# Editing a nanobody against a HicB family antitoxin

A phenylalanine sits on one strand of this target, a bacterial HicB family antitoxin from a type II toxin-antitoxin system. Its ring belongs to a site that spans strands, loops and helices, mixing hydrophobic patches with charged side chains. The binder is a nanobody, numbered sequentially along its chain.

Target sequence: MYDFSVMFQPAEEGGYDVFVPALPGCVTQGDSLEEAKRMAEDAIRLYCESLIASGEPIPQRSGEFVGHVRIAAEPA

Starting nanobody: QVQLVESGGGLVQAGGTLKLSCAASGSVSVSDTAAWYRQAPGKQRELVASINAEGRLIYADSVKGRFTISKDNAENTLYLRMNSLKPEDTAVYYCKAYEEGEYYVNSYWGQGTQVTVSS

Modelled complex:
Amino acid sequence: MYDFSVMFQPAEEGGYDVFVPALPGCVTQGDSLEEAKRMAEDAIRLYCESLIASGEPIPQRSGEFVGHVRIAAEPA
Amino acid sequence: QVQLVESGGGLVQAGGTLKLSCAASGSVSVSDTAAWYRQAPGKQRELVASINAEGRLIYADSVKGRFTISKDNAENTLYLRMNSLKPEDTAVYYCKAYEEGEYYVNSYWGQGTQVTVSS
């Protein structure tokens, strides 16, 4: 069982671009956040299968968290 | 404005072969991650194959063993060779190039090329 942080970026055409910082080049997209999450799971699986096929270790980042931190700042 | 141009689509009978090309220009490069997506009528656009800066190849299960993605950094061109085509491969195929940062991506779509596989 592996756990990866996933970035969901709103796309200009709607929906979300998906990328996985720990897995360079692991990209996909979805028309909604729900769909993008499903696409991310599939993309990660495919990427990991590729790593295994090439005899490379799967990157693991236990205990990592990606979130938002809000601070007070003066708008420009 | 036109930074990615796909070509090579068309009508082919089942079992046939097509080779798609995607020429990138301007500030857009295929040297980072570049990918092919496809969208059939009434379906969501899905990843077909990708290749990253190190040359790692990723294929969707539905095309593995039949399609080959490649790129030529010197020609700034992405390719998709499609063998053993099936009617379910019918879709508009899109090239997508990525500009990857550590915590963000910028991405660029091509306009798409139609692939139609008749039974």

Every structure and outcome here comes from computation, with binding judged from modelled complexes and never measured.

At the start, the nanobody's CDR3 loop lies against the target's strands, around Gln9, Asp17, Phe19 and Val27, while CDR2 meets the helical Leu46, Tyr47 and Ser50. Each variant edits the nanobody and is compared with the current lead, initially this starting design.

## Arg56 to Phe and Tyr104 to Phe

With Arg56 to Phe and Tyr104 to Phe, the nanobody is predicted to bind less avidly. In CDR2, Arg56 rests against the target's Tyr47 and Leu51, hydrogen bonds to Ser50's side chain and backbone, and forms a salt bridge with Glu56. Tyr104, in CDR3, only grazes the target's Gln9 and Phe19.

The variant cannot be placed reliably. Phenylalanine can make none of arginine's polar bonds, so position 56 is the likelier cause, though the edits are not separated.

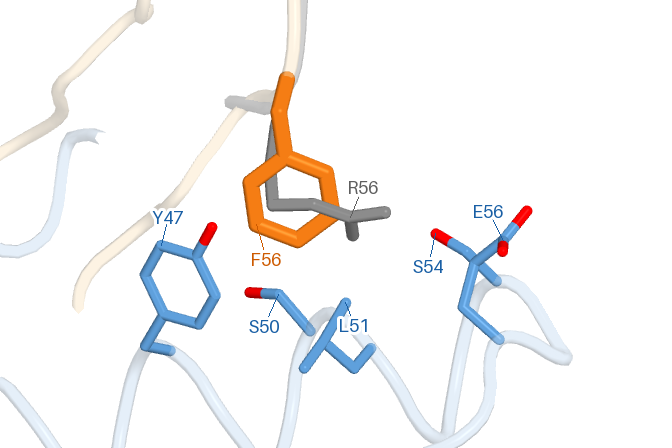
Arg56 to Phe near the target's Tyr47, Ser50, Leu51 and Glu56, with the old side chain gray, the new one orange and target residues blue. These views use one predicted model apiece and draw its polar contacts as dashes; only those that persist from model to model count as bonds in the text.

## Tyr103 to Ser and Val105 to Gly

Predicted binding with Tyr103 to Ser and Val105 to Gly worsens sharply. Both are in CDR3, where Tyr103 brushes the target's Met7, Gln9 and Phe19. Val105 leans on Phe19 and hydrogen bonds through its backbone to Gln9. No dependable pose emerges, perhaps because the smaller residues remove hydrophobic surface and glycine loosens the loop.

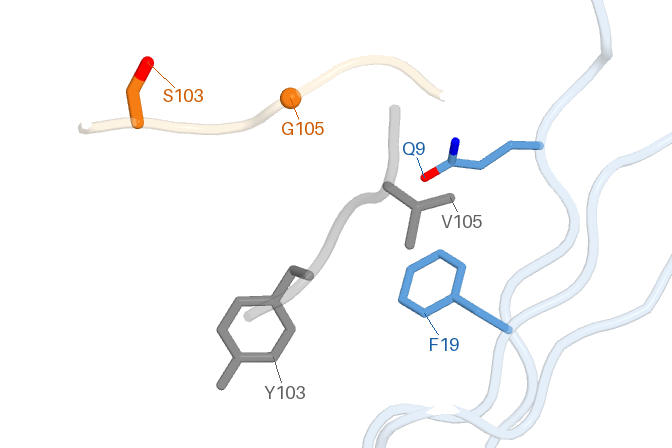
Tyr103 to Ser and Val105 to Gly, laid onto the earlier design's pose beside the target's Gln9 and Phe19.

## Thr33 to Leu and Tyr98 to Met

If Thr33 becomes Leu and Tyr98 becomes Met, binding is expected to be poorer. Thr33 in CDR1 touches the target's Gly25 and Val27, and Tyr98 in CDR3 shares that valine. The variant's placement is uncertain. Leucine adds bulk and methionine replaces a flat ring with a flexible chain, so either could spoil the fit.

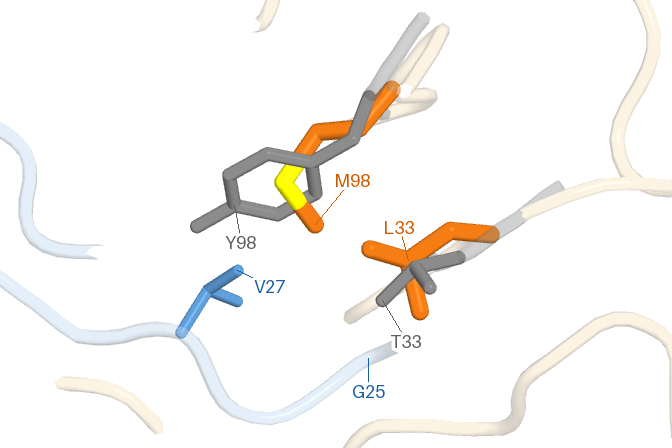
Thr33 to Leu and Tyr98 to Met, with the target's Gly25 and Val27.

## Leu57 to Val

Leu57 to Val has essentially no predicted effect on binding. Either side chain at this CDR2 position just skims the target's Ser50, which suggests there is little packing to lose. The nanobody's Tyr103 gains a hydrogen bond to the target's Glu64, but the current lead stays.

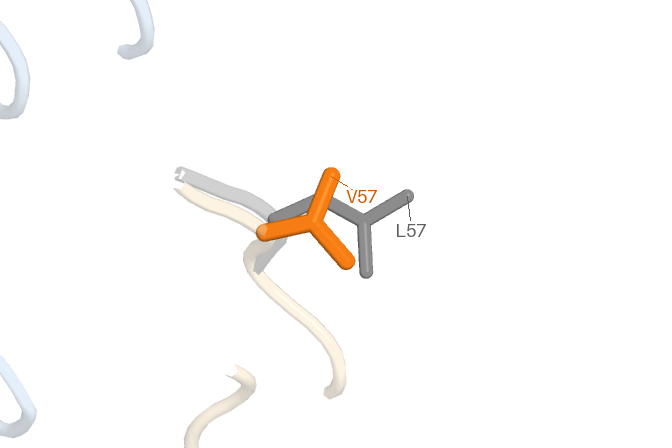
Leu57 to Val, with no target residue close enough to be drawn.

## Tyr98 to Phe

With Tyr98 to Phe, the model suggests the nanobody may well bind less avidly. The edit keeps the ring that lies against the target's Val27 and removes only the hydroxyl, yet the pose becomes unreliable. The hydroxyl therefore seems to matter, although it has no modelled hydrogen bond to the target that would explain why.

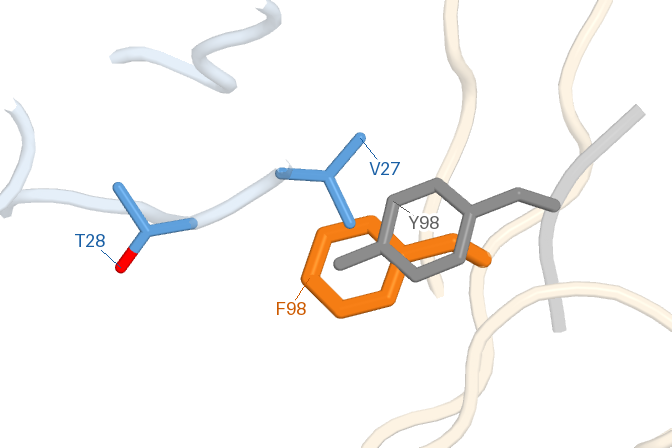
Tyr98 to Phe beside the target's Val27 and Thr28.

## Tyr98 to Arg

Binding with Tyr98 to Arg is predicted to worsen greatly, and no trustworthy complex results. Arginine gives up both ring and hydroxyl and brings a positive charge toward the target's nonpolar Val27. That double mismatch may be why it fares so badly.

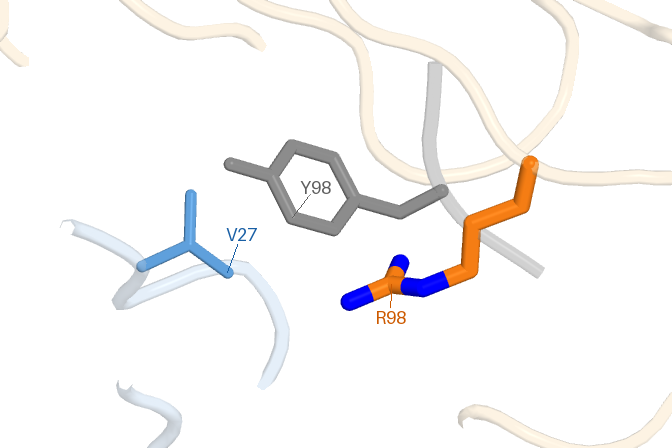
Tyr98 to Arg, laid onto the earlier design's pose next to the target's Val27.

## Leu57 to Asp and Val105 to Ile

If Leu57 becomes Asp and Val105 becomes Ile, binding is expected to be better. Asp57 remains at the fringe of the target's Ser50, while Ile105 keeps the backbone hydrogen bond to Gln9 and the contact with Phe19.

Isoleucine's extra carbon may fill the space beside that ring more fully, and aspartate may suit a peripheral position. The unchanged contacts cannot say which helps. Both edits enter the current lead.

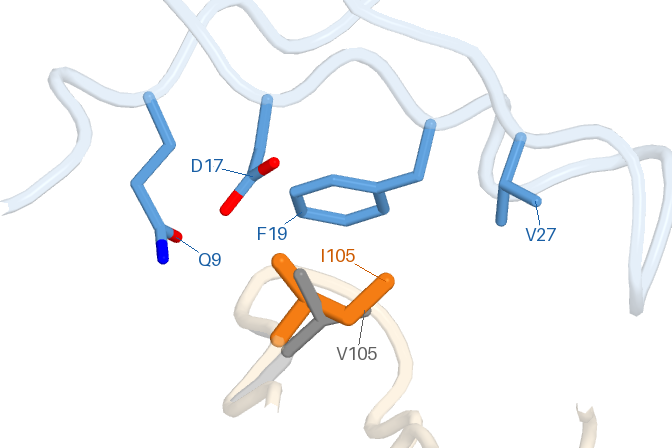
Val105 to Ile among the target's Gln9, Asp17, Phe19 and Val27.

## Asn52 to Val and Tyr98 to Arg

Asn52 to Val with Tyr98 to Arg is strongly unfavorable for predicted binding. Asn52, in CDR2, hydrogen bonds to the backbone of the target's Pro24, which a valine side chain cannot do. The variant has no credible pose, but Arg98 alone already produced a large drop, so the cost of Val52 is unknown.

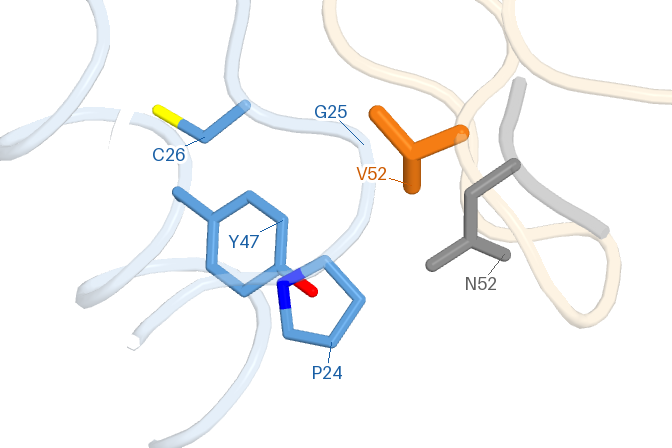
Asn52 to Val near the target's Pro24, Gly25, Cys26 and Tyr47.

## Ile58 to Val and Tyr104 to Phe

With Ile58 to Val and Tyr104 to Phe, the nanobody is predicted to bind more avidly. Val58 in CDR2 still sits against the target's Leu46 and Tyr47, and Phe104 grazes Gln9 and Phe19 just as tyrosine did. Each edit trims one small group, and the contacts do not explain the gain.

Both are carried forward. Since Phe104 is tolerated here, the loss of Arg56 looks more responsible for the first variant's decline.

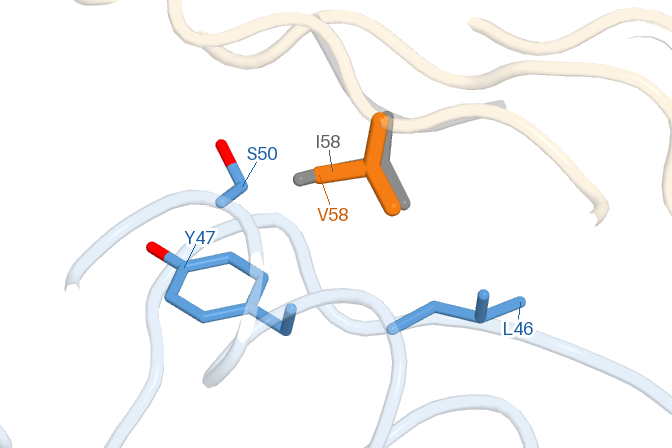
Ile58 to Val against the target's Leu46, Tyr47 and Ser50.

## Thr33 to Val and Ile105 to Val

Modelled binding with Thr33 to Val and Ile105 to Val worsens steeply, leaving no convincing pose. Valine matches the shape of Thr33 but lacks its hydroxyl beside the target's Gly25 and Val27. Val105 offers less surface to Phe19, though it made that contact in the starting design. This casts suspicion on position 33 without isolating it.

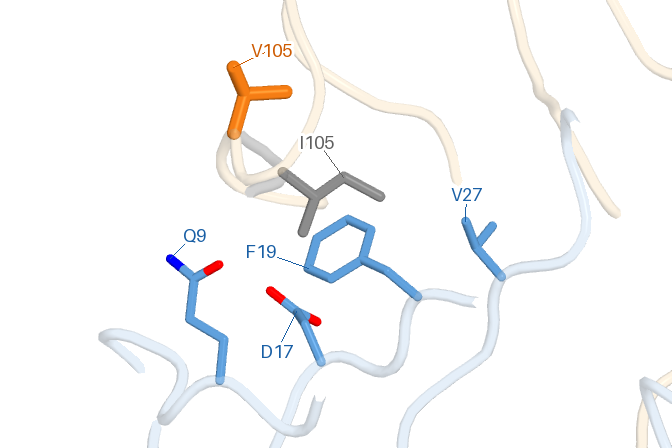
Ile105 to Val, with the target's Gln9, Asp17, Phe19 and Val27.

## Tyr59 to Trp

If Tyr59 is changed to Trp, binding is expected to be poorer. Both rings at this CDR2 position make only glancing contact with the target's Leu46. The nanobody's Asp61 is also no longer close to the target's Asp42, which should ease charge repulsion, so the contacts leave the decline unexplained.

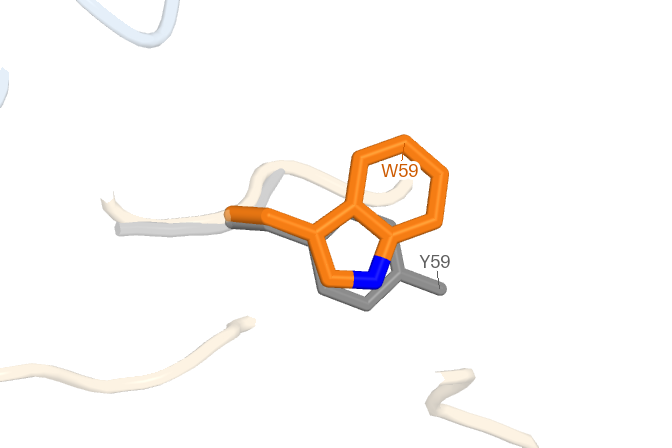
Tyr59 to Trp, with no target residue near enough to appear.

## Val58 to Ile and Tyr98 to Trp

Val58 to Ile with Tyr98 to Trp is predicted to be highly unfavorable, and the binding geometry cannot be trusted. Ile58 fitted against the target's Leu46 and Tyr47 in earlier leads, so tryptophan is the stronger suspect. Its larger ring system may sit badly on the target's Val27, and it too lacks tyrosine's hydroxyl.

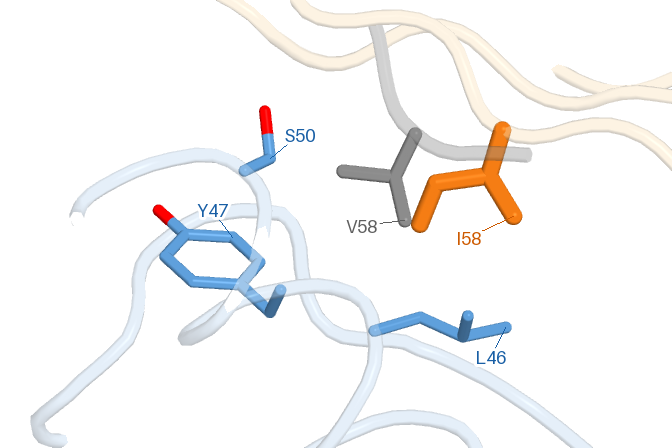
Val58 to Ile beside the target's Leu46, Tyr47 and Ser50.

## Ile105 to Leu

With Ile105 to Leu, the nanobody is expected to bind much as before. Leucine preserves the backbone hydrogen bond to the target's Gln9 and the packing against Phe19. At this size, the branching of the hydrophobic side chain appears to matter little. The current lead keeps Ile105.

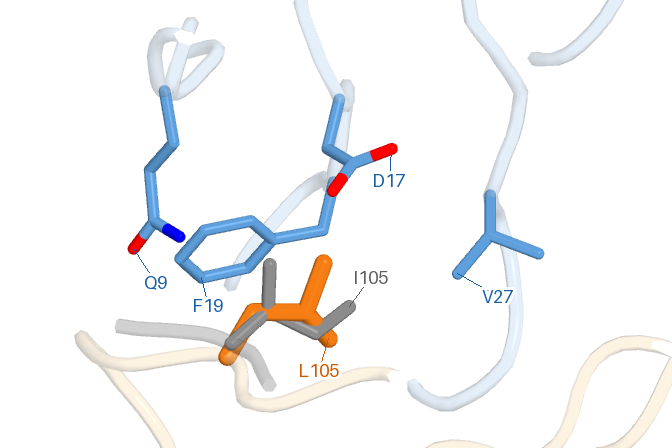
Ile105 to Leu near the target's Gln9, Asp17, Phe19 and Val27.

## Ile105 to Ser

Binding with Ile105 to Ser worsens dramatically in the prediction, and the nanobody has no well-defined placement. Serine's backbone could in principle still bond to the target's Gln9, but its small polar side chain offers little to Phe19. Set beside the leucine result, this points to a need for hydrophobic bulk.

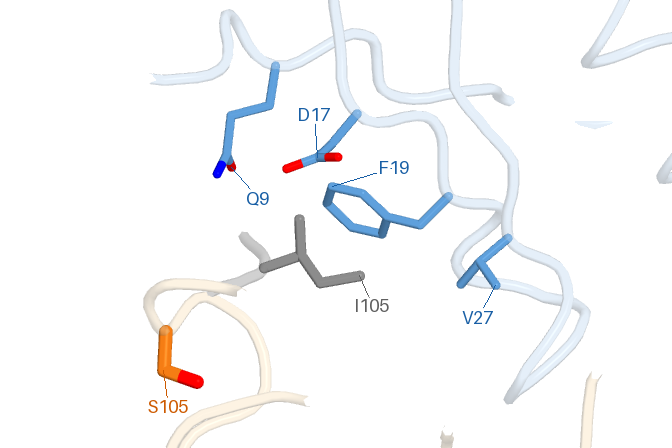
Ile105 to Ser, laid onto the earlier design's pose by the target's Gln9, Asp17, Phe19 and Val27.

## Thr33 to Ser and Ser107 to Lys

If Thr33 becomes Ser and Ser107 becomes Lys, binding is expected to be far poorer. Ser33 lacks threonine's methyl group beside the target's Gly25 and Val27, while Ser107 in CDR3 had been hydrogen bonding to the target's Asp17.

Lysine might seem a good partner for that aspartate, but it is much longer than serine, and the nanobody's Lys96 already pairs with it. With no reliable pose, either edit could be responsible.

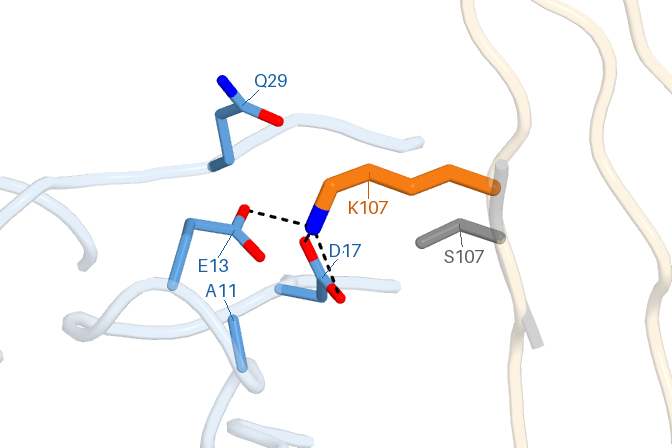
Ser107 to Lys among the target's Ala11, Glu13, Asp17 and Gln29.

## Gly101 to Tyr

Gly101 to Tyr is favorable for predicted binding. Like the glycine, the new CDR3 tyrosine has only marginal contact with the target's Phe19, but the nanobody's Ile105 now also presses against the target's Asp17. The benefit may be indirect, with a less flexible residue helping the loop settle. The edit joins the current lead.

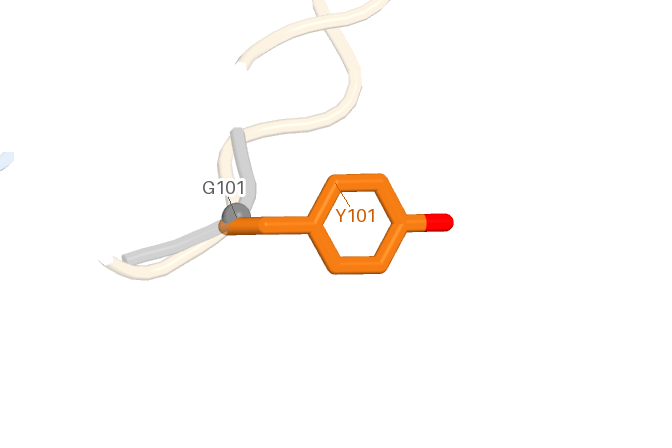
Gly101 to Tyr, with no target residue within drawing range.

## What this target wants from a binder

The best design carries Leu57 to Asp, Ile58 to Val, Gly101 to Tyr, Tyr104 to Phe and Val105 to Ile. It is predicted to bind far better than the start, with moderate confidence in the modelled interface.

Final nanobody: QVQLVESGGGLVQAGGTLKLSCAASGSVSVSDTAAWYRQAPGKQRELVASINAEGRDVYADSVKGRFTISKDNAENTLYLRMNSLKPEDTAVYYCKAYEEYEYFINSYWGQGTQVTVSS

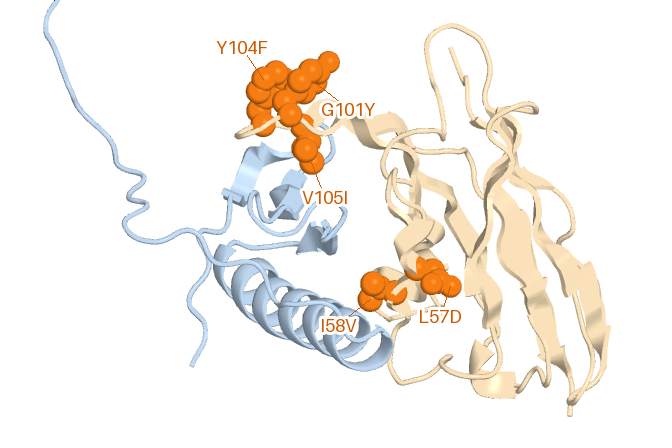
The whole final complex, with the target pale blue, the nanobody pale orange and side chains that differ from the start as orange spheres.

On the target's strands, the predictions favor isoleucine or leucine at nanobody position 105, covering Phe19 while the backbone bonds to Gln9. They favor tyrosine at 98 against the target's Val27, where even phenylalanine falls short. Thr33 is worth keeping beside it, although its replacements were all tested alongside other edits.

On the helical side, they favor compact, hydrophobic Val58 against the target's Leu46 and Tyr47. They also favor keeping Arg56, which in the final model bonds to the target's Ser50 and Ser54 and pairs with Glu56. Nanobody position 57 accepts varied chemistry, and the favored CDR3 has aromatic rings at 101 and 104.

Polar contacts complete the modelled interface. The nanobody's Lys96 and Ser107 engage the target's Asp17, while its Asn52 bonds to the target's Pro24 and Tyr47. Salt bridges join the nanobody's Asp61, Lys64 and Glu102 to the target's Arg45, Glu49 and Arg61, respectively.

The predictions argue against a small polar residue at 105, tryptophan at 59 and replacing Tyr98, particularly with arginine. More tentatively, they favor leaving the polar side chains at 52, 56 and 107 as they are.